# Nanobody variants against an alphaproteobacterial aldehyde-activating protein

The nanobody covers a surface of strands and loops on an aldehyde-activating protein from Alphaproteobacteria, where acidic and polar side chains surround a hydrophobic patch. All structures and binding effects described here are computed, so even the plausible ones await measurement.

Target sequence: MTVAKMRRGQCLCGRVSVAIPASKVEVGVCHCDTCRQWCSGPWMAIQSPEATIEGETLEVFRSSAFAERGFCARCGSAIFHRLQDGPELAVSAGLFKPDDFSLSFQICNDRKPAFYSISEETPVMTSRQLALRWVPKLLGRRLLKIAGLRD

Starting nanobody: QVQLQESGGGLVQAGGSLRLSCAASGRTSRLKTMGWFRQAPGKEREFVAAVSWSGGSTYYADSVKGRFTISRDNAKNTVFLQMNSLKPEDTAVYYCAGLKAIRVYYSASDFDYWGKGTQVTVSS

Predicted structure:
Amino acid sequence: MTVAKMRRGQCLCGRVSVAIPASKVEVGVCHCDTCRQWCSGPWMAIQSPEATIEGETLEVFRSSAFAERGFCARCGSAIFHRLQDGPELAVSAGLFKPDDFSLSFQICNDRKPAFYSISEETPVMTSRQLALRWVPKLLGRRLLKIAGLRD
Amino acid sequence: QVQLQESGGGLVQAGGSLRLSCAASGRTSRLKTMGWFRQAPGKEREFVAAVSWSGGSTYYADSVKGRFTISRDNAKNTVFLQMNSLKPEDTAVYYCAGLKAIRVYYSASDFDYWGKGTQVTVSS
Repeated sequence: MTVAKMRRGQCLCGRVSVAIPASKVEVGVCHCDTCRQWCSGPWMAIQSPEATIEGETLEVFRSSAFAERGFCARCGSAIFHRLQDGPELAVSAGLFKPDDFSLSFQICNDRKPAFYSISEETPVMTSRQLALRWVPKLLGRRLLKIAGLRD
Repeated sequence: QVQLQESGGGLVQAGGSLRLSCAASGRTSRLKTMGWFRQAPGKEREFVAAVSWSGGSTYYADSVKGRFTISRDNAKNTVFLQMNSLKPEDTAVYYCAGLKAIRVYYSASDFDYWGKGTQVTVSS
């Protein structure tokens, strides 16, 4: 095993920084409506639960019952998306110099508008397939919180 | 510089509850995560729980899931640890910790700021 070096990226104004493992970087593409509203295009991101994200202008918007989106409040750069109460964390691929990135998968292809396409051939997953994978996990996390009565 | 002050520790019988508080003061605008660690005699300091400063996402060590709840009062720059169903193995000094970053996995070496700790003792 090679020891993963940390790769660093930053938002447009430089005030928010992200560090991820520097090994081979796999980029995913999300075509869903929410990502397209957020980025004015599909969101290209790196799944990195090991990511470290910091900066005084980093703000967090709770975009659904299960998800948060981080952005730079000064320059508007989209920084991250994460699922609450779990390890799922993705960071914008565009924050980094793309020396050895590869496009590895796409999700929500049933929501992709017709005016663009991705020429790289990758595994794909529809929004229904994604929901079947994640909704039971997310509901389970919520039911455990409710049943635990941890307040 | 950020200062963290814990309170709420003490002696409690097994099965009981305690609520720890941690007040953050100073230049808190850089804090993105607050958490709790604990250290029992002869053991390494271990992660207990963390909460993001603005978004509210919470994370727990497996040993405390279902029994402990971390929360934040944004207006008071304060983080709480509600500890229910306490066991003798929960006996430790509990440390509040602050981190200038958002992460998913936390170790003690990642955190930038530390409180002095508060003793929690759970009798059988």

Numbering is sequential along each chain and follows no antibody scheme. Target residues are labelled as such, and all others belong to the binder. Each variant is made from, and compared with, the running best, initially the starting design.

## Contacts across the three binding loops

The first variant combines S29V, Y59W and V104I. S29 in CDR1 grazes target E56, Y59 in CDR2 hydrogen-bonds to target R82, and V104 in CDR3 packs against target P49, P87 and L89. The predicted effect is weaker binding, and the replacements are dropped. No reliable pose emerges, although all three add bulk and crowding is possible.

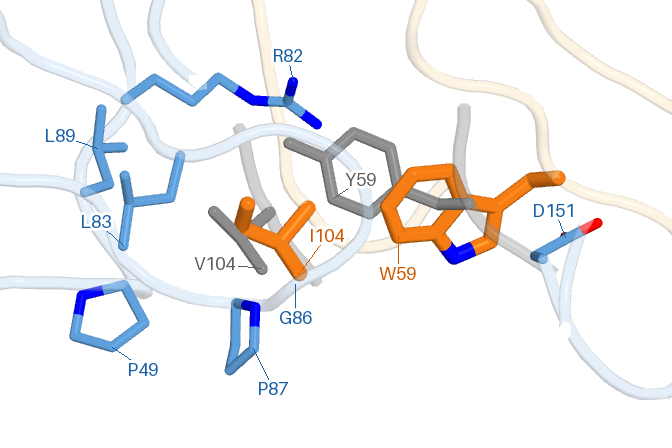
V104I and Y59W near target P49, R82, P87 and L89, with old side chains gray, new ones orange and target residues blue. These views use one predicted model apiece and draw its polar contacts as dashes; only those that persist from model to model count as bonds in the text.

Next come G55N, A101I and Y105Q. G55 lightly touches target V60, E68 and Q84, A101 skims target T52 to E54, and Y105 rests on target P49. Relative to the running best, the predicted association weakens. The pose is uncertain, but larger residues may fit poorly at 55 and 101.

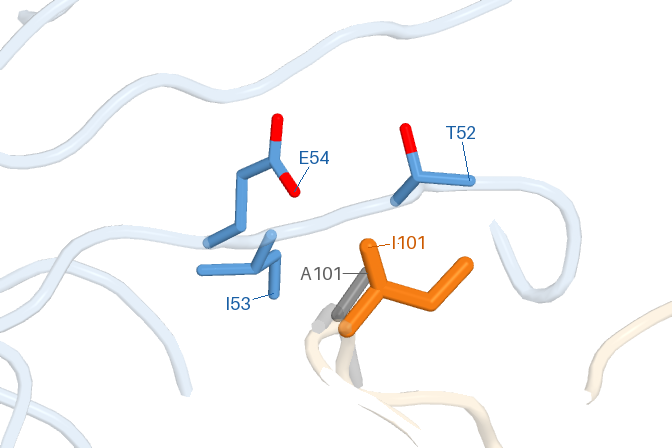
A101I beside target T52, I53 and E54.

R30K changes a salt bridge partner of target E56, while I102W changes a residue that pairs backbones with target I53 and packs on target L58 and F80. Per the model, binding moves downward, with no dependable placement. Lysine keeps the charge, so suspicion falls on fitting tryptophan into an isoleucine's space.

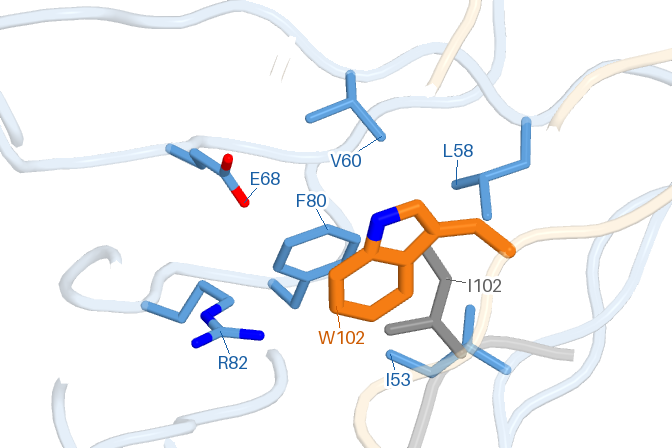
I102W among target I53, L58, V60 and F80.

K32F is paired with V104P. K32 hydrogen-bonds to the backbone of target G55 and L58, and V104 lies against target P49, P87 and L89. This binder is predicted to stick worse than the running best. Its contacts are unresolved, but phenylalanine cannot supply lysine's side-chain hydrogen bonds, and proline may distort CDR3.

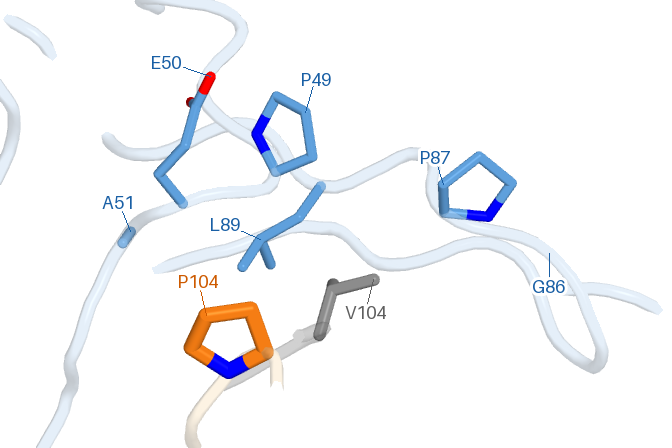
V104P near target P49, P87 and L89.

Another variant carries R27W, R103W and Y105I. R27 brushes target E56, R103 packs on and hydrogen-bonds to target T52, and Y105 meets target P49. The computed effect is weaker binding. No pose is trustworthy, though removing two positive charges plausibly suits this acidic surface poorly.

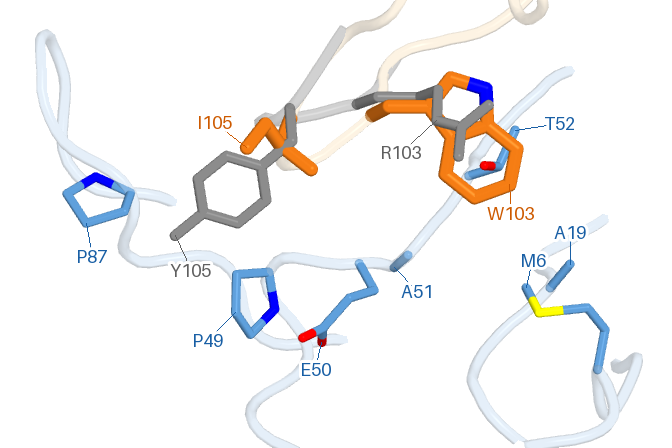
R103W and Y105I, laid onto the earlier design's pose, near target P49, E50, T52 and P87.

## CDR2 beside target E68 and R82

G56H, S57N and T58R alter consecutive residues. G56 is just within reach of target E68, S57 hydrogen-bonds to that glutamate, and T58 bonds to target D85. Against the running best, the modelled association weakens. The binder cannot be placed with confidence; larger side chains may disrupt these short-range bonds.

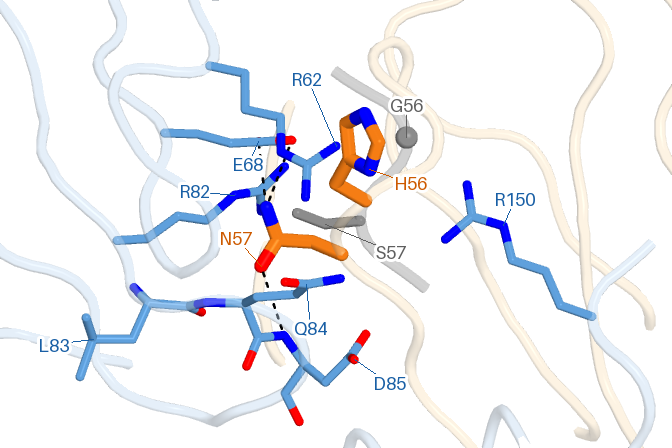
S57N and G56H near target R62, E68, R82 and D85.

S52R and S57D replace two serines, the first marginally touching target E68 and R82 and the second bonded to target E68. Computed binding moves downward, leaving the running best unchanged. The geometry is unclear, but aspartate could repel target E68 and arginine could repel target R82.

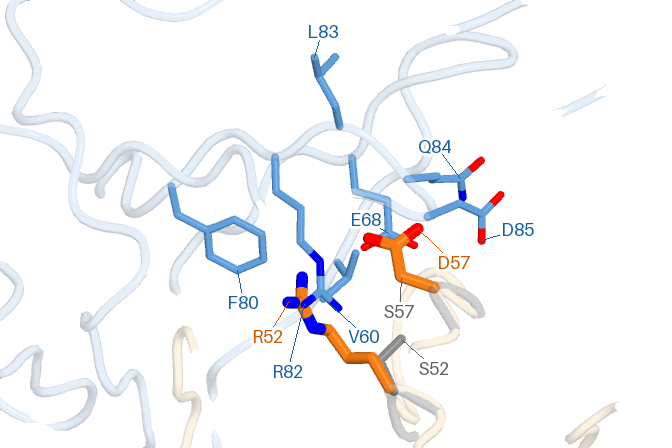
S57D and S52R, laid onto the earlier design's pose, near target E68, F80 and R82.

## CDR3 and the neighbouring loops

S54G and V104A shorten two side chains. S54 grazes target V60, and V104 packs on target P49, P87 and L89. The resulting binder is predicted to stick better and becomes the running best. Both positions keep their partners, while K32 adds a bond to the backbone of target E56 and Y105 reaches target P87. Smaller residues may let the loops settle closer, consistent with the earlier isoleucine and proline variants at 104, but neither replacement is tested alone.

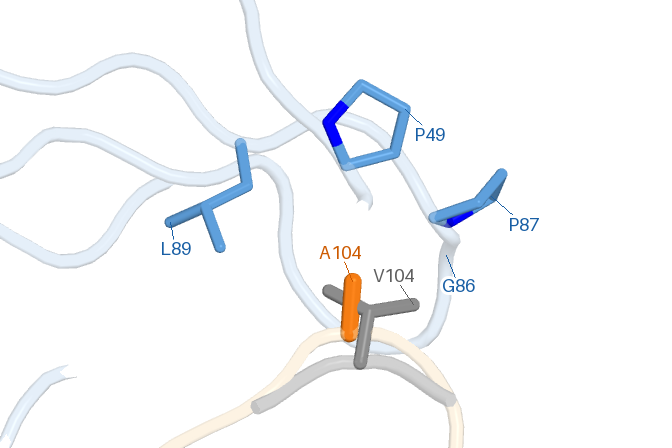
V104A against target P49, P87 and L89.

K32F returns with K100Y and I102A. K32 now bonds to the backbone of target G55, E56 and L58, K100 skirts target I53 to G55, and I102 packs on target L58 and F80. The predicted effect is much weaker binding, and no credible pose results. Losing both lysine's hydrogen bonds and isoleucine's hydrophobic bulk could explain this.

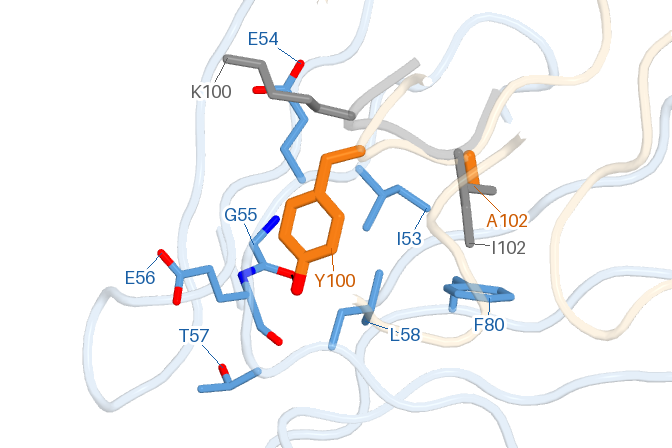
I102A and K100Y near target I53 to L58 and F80.

Y105R accompanies D110F. Y105 lies on target P49 and P87, whereas D110 has no persistent target contact. Relative to the running best, the predicted association strengthens, and both replacements are kept. R105 and R103 form salt bridges with target E50, although the R30 bridge to target E56 and an S57 backbone bond to target E68 disappear. Charge pairing probably helps. F110 makes no steady contact, but removing an aspartate may also contribute.

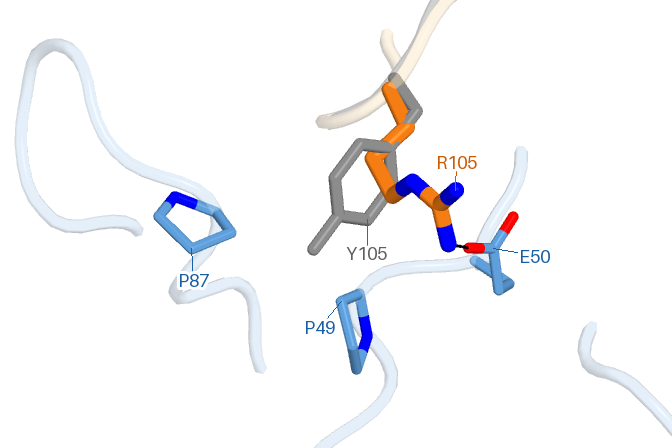
Y105R beside target P49, E50 and P87.

The next variant has G55T, R103Q and R105F. The G55 backbone bonds to target Q84, both arginines pair with target E50, and R103 also engages target T52 and R82. Per the model, binding moves sharply downward. No convincing pose is found, but neither new CDR3 residue can form a salt bridge, a plausible cost.

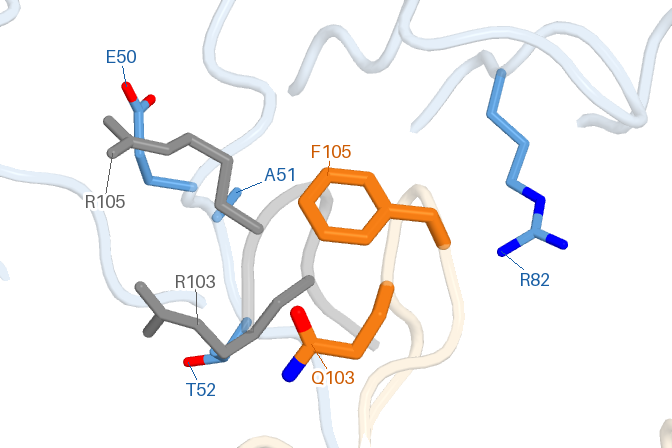
R103Q and R105F near target E50, T52 and R82.

Y59E, R103Y and Y106R follow. Y59 bonds to target R82 and packs on target D85 and G86, R103 contacts target E50, T52 and R82, and Y106 just reaches target R82. This binder is expected to stick far worse than the running best. Its placement is uncertain, though the replacements could put like charges beside target D85 and R82 while removing a partner of target E50.

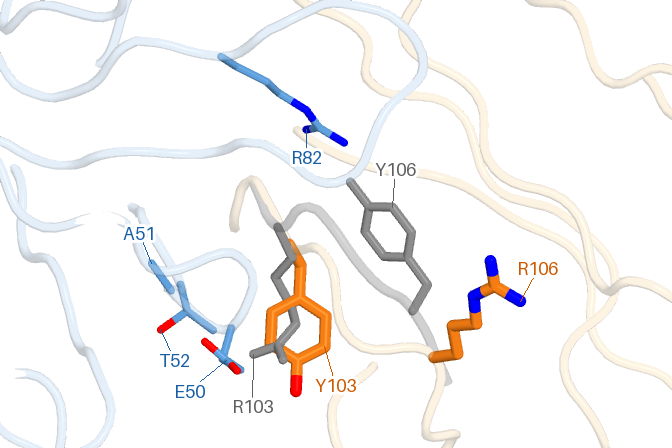
R103Y and Y106R near target E50, T52 and R82.

R30S, Y59S and S107E come together. R30 packs on target E56, Y59 contacts target R82, D85 and G86, and S107 has no lasting partner. The predicted effect is stronger binding, making this the running best. S30 still meets target E56, while S59 and E107 lack steady contacts. K32 gains packing on target L58, and S52 and G55 gain bonds to target E68 and R62, respectively. Bonds from S29, G55 and T58 to target E56, Q84 and D85 are lost. CDR2 may be reseating, but the contacts do not clearly explain the gain.

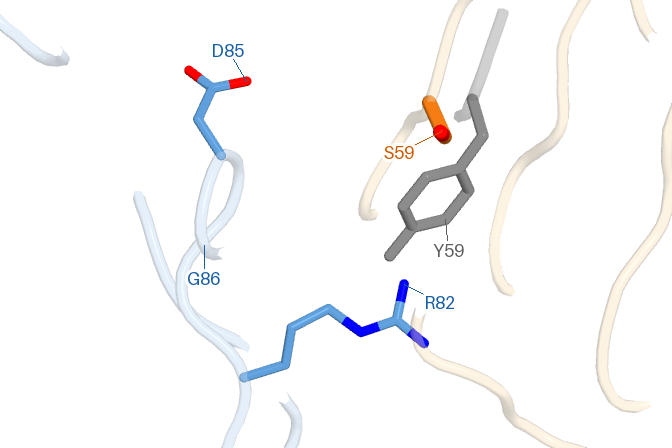
Y59S near target R82, D85 and G86.

## The surface around target R62

G56A is combined with R103L. G56 lightly touches target R62 and E68, while R103 packs on and bonds to target T52 and makes a backbone bond to target R82. Compared with the running best, the modelled association weakens greatly. L103 keeps the packing and backbone bond but loses the hydrogen bond to target T52. A56 packs on target R62, which loses its bonds to G55 and S57. Either polar loss could be responsible.

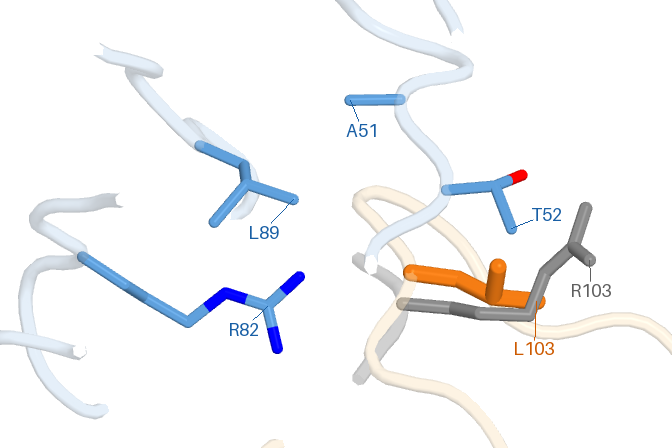
R103L beside target A51, T52, R82 and L89.

R27K, G55K and R105L affect all three loops. R27 and R105 form salt bridges with target E56 and E50, respectively, and the G55 backbone bonds to target R62. Computed binding falls steeply. K27 keeps its bridge, but L105 trades its own for packing on target P87. K55 lies against target R62, and S52 and S57 bond to target R82 in place of target E68 and R62. The lost charge pair and rearranged CDR2 bonds probably both matter.

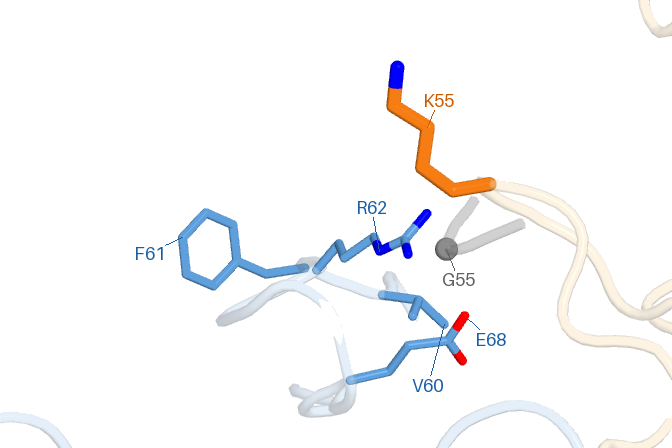
G55K near target V60, F61, R62 and E68.

G55W and S57R replace a glycine whose backbone bonds to target R62 and a serine bonded to target R62 and E68. The binder bearing them is predicted to stick far worse than the running best. W55 packs on target R62. R57 bonds to the backbone of target L83, Q84 and G86 but sits near the like charge of target R82, and S52 loses target E68. The new contacts apparently cannot offset the repulsion and lost hydrogen bonds.

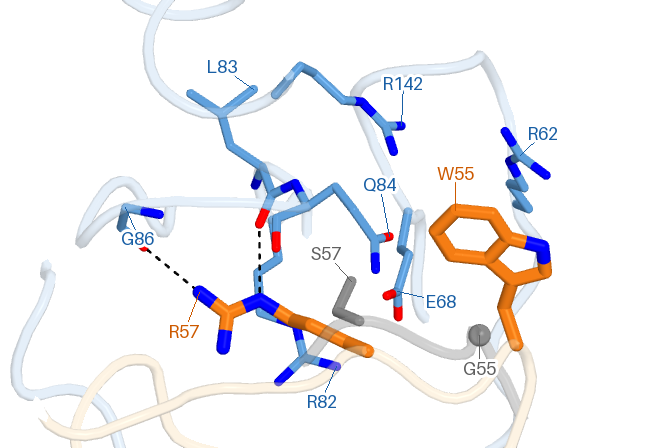
S57R and G55W near target R62, E68, R82 and Q84.

## The interface as a whole

The best design carries R30S, S54G, Y59S, V104A, Y105R, S107E and D110F. It is predicted to bind far better than the start, with moderate confidence in its interface.

Final sequence: QVQLQESGGGLVQAGGSLRLSCAASGRTSSLKTMGWFRQAPGKEREFVAAVSWGGGSTSYADSVKGRFTISRDNAKNTVFLQMNSLKPEDTAVYYCAGLKAIRARYEASFFDYWGKGTQVTVSS

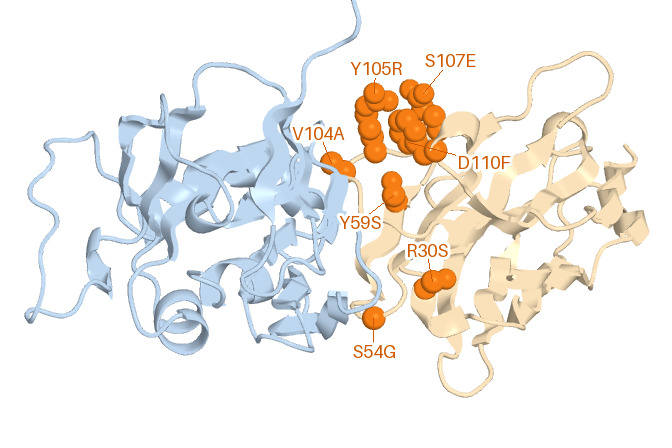
The final complex, with the target pale blue, the binder pale orange and side chains differing from the start as orange spheres.

Because every variant combines replacements, individual preferences remain inferences. In CDR3, the predictions favor a medium-sized aliphatic residue at 102, where isoleucine pairs backbones with target I53 and packs on target V60, F80 and L89. They also favor arginine at 103 for target T52, small alanine at 104 against target P49, and a positive charge at 105 for target E50, with Y106 bonding to target R82.

In CDR1, R27 pairs with target E56, and K32 donates hydrogen bonds to the backbone of target E56 and L58. In CDR2, the predictions favor glycines at 55 and 56 and short hydroxyl side chains at 52, 57 and 58, which bond to target R62, E68 and Q84. They disfavor added bulk in this loop, like charges near target E68 or R82, and exchanging the polar contacts at 32, 103 and 105 for hydrophobic ones.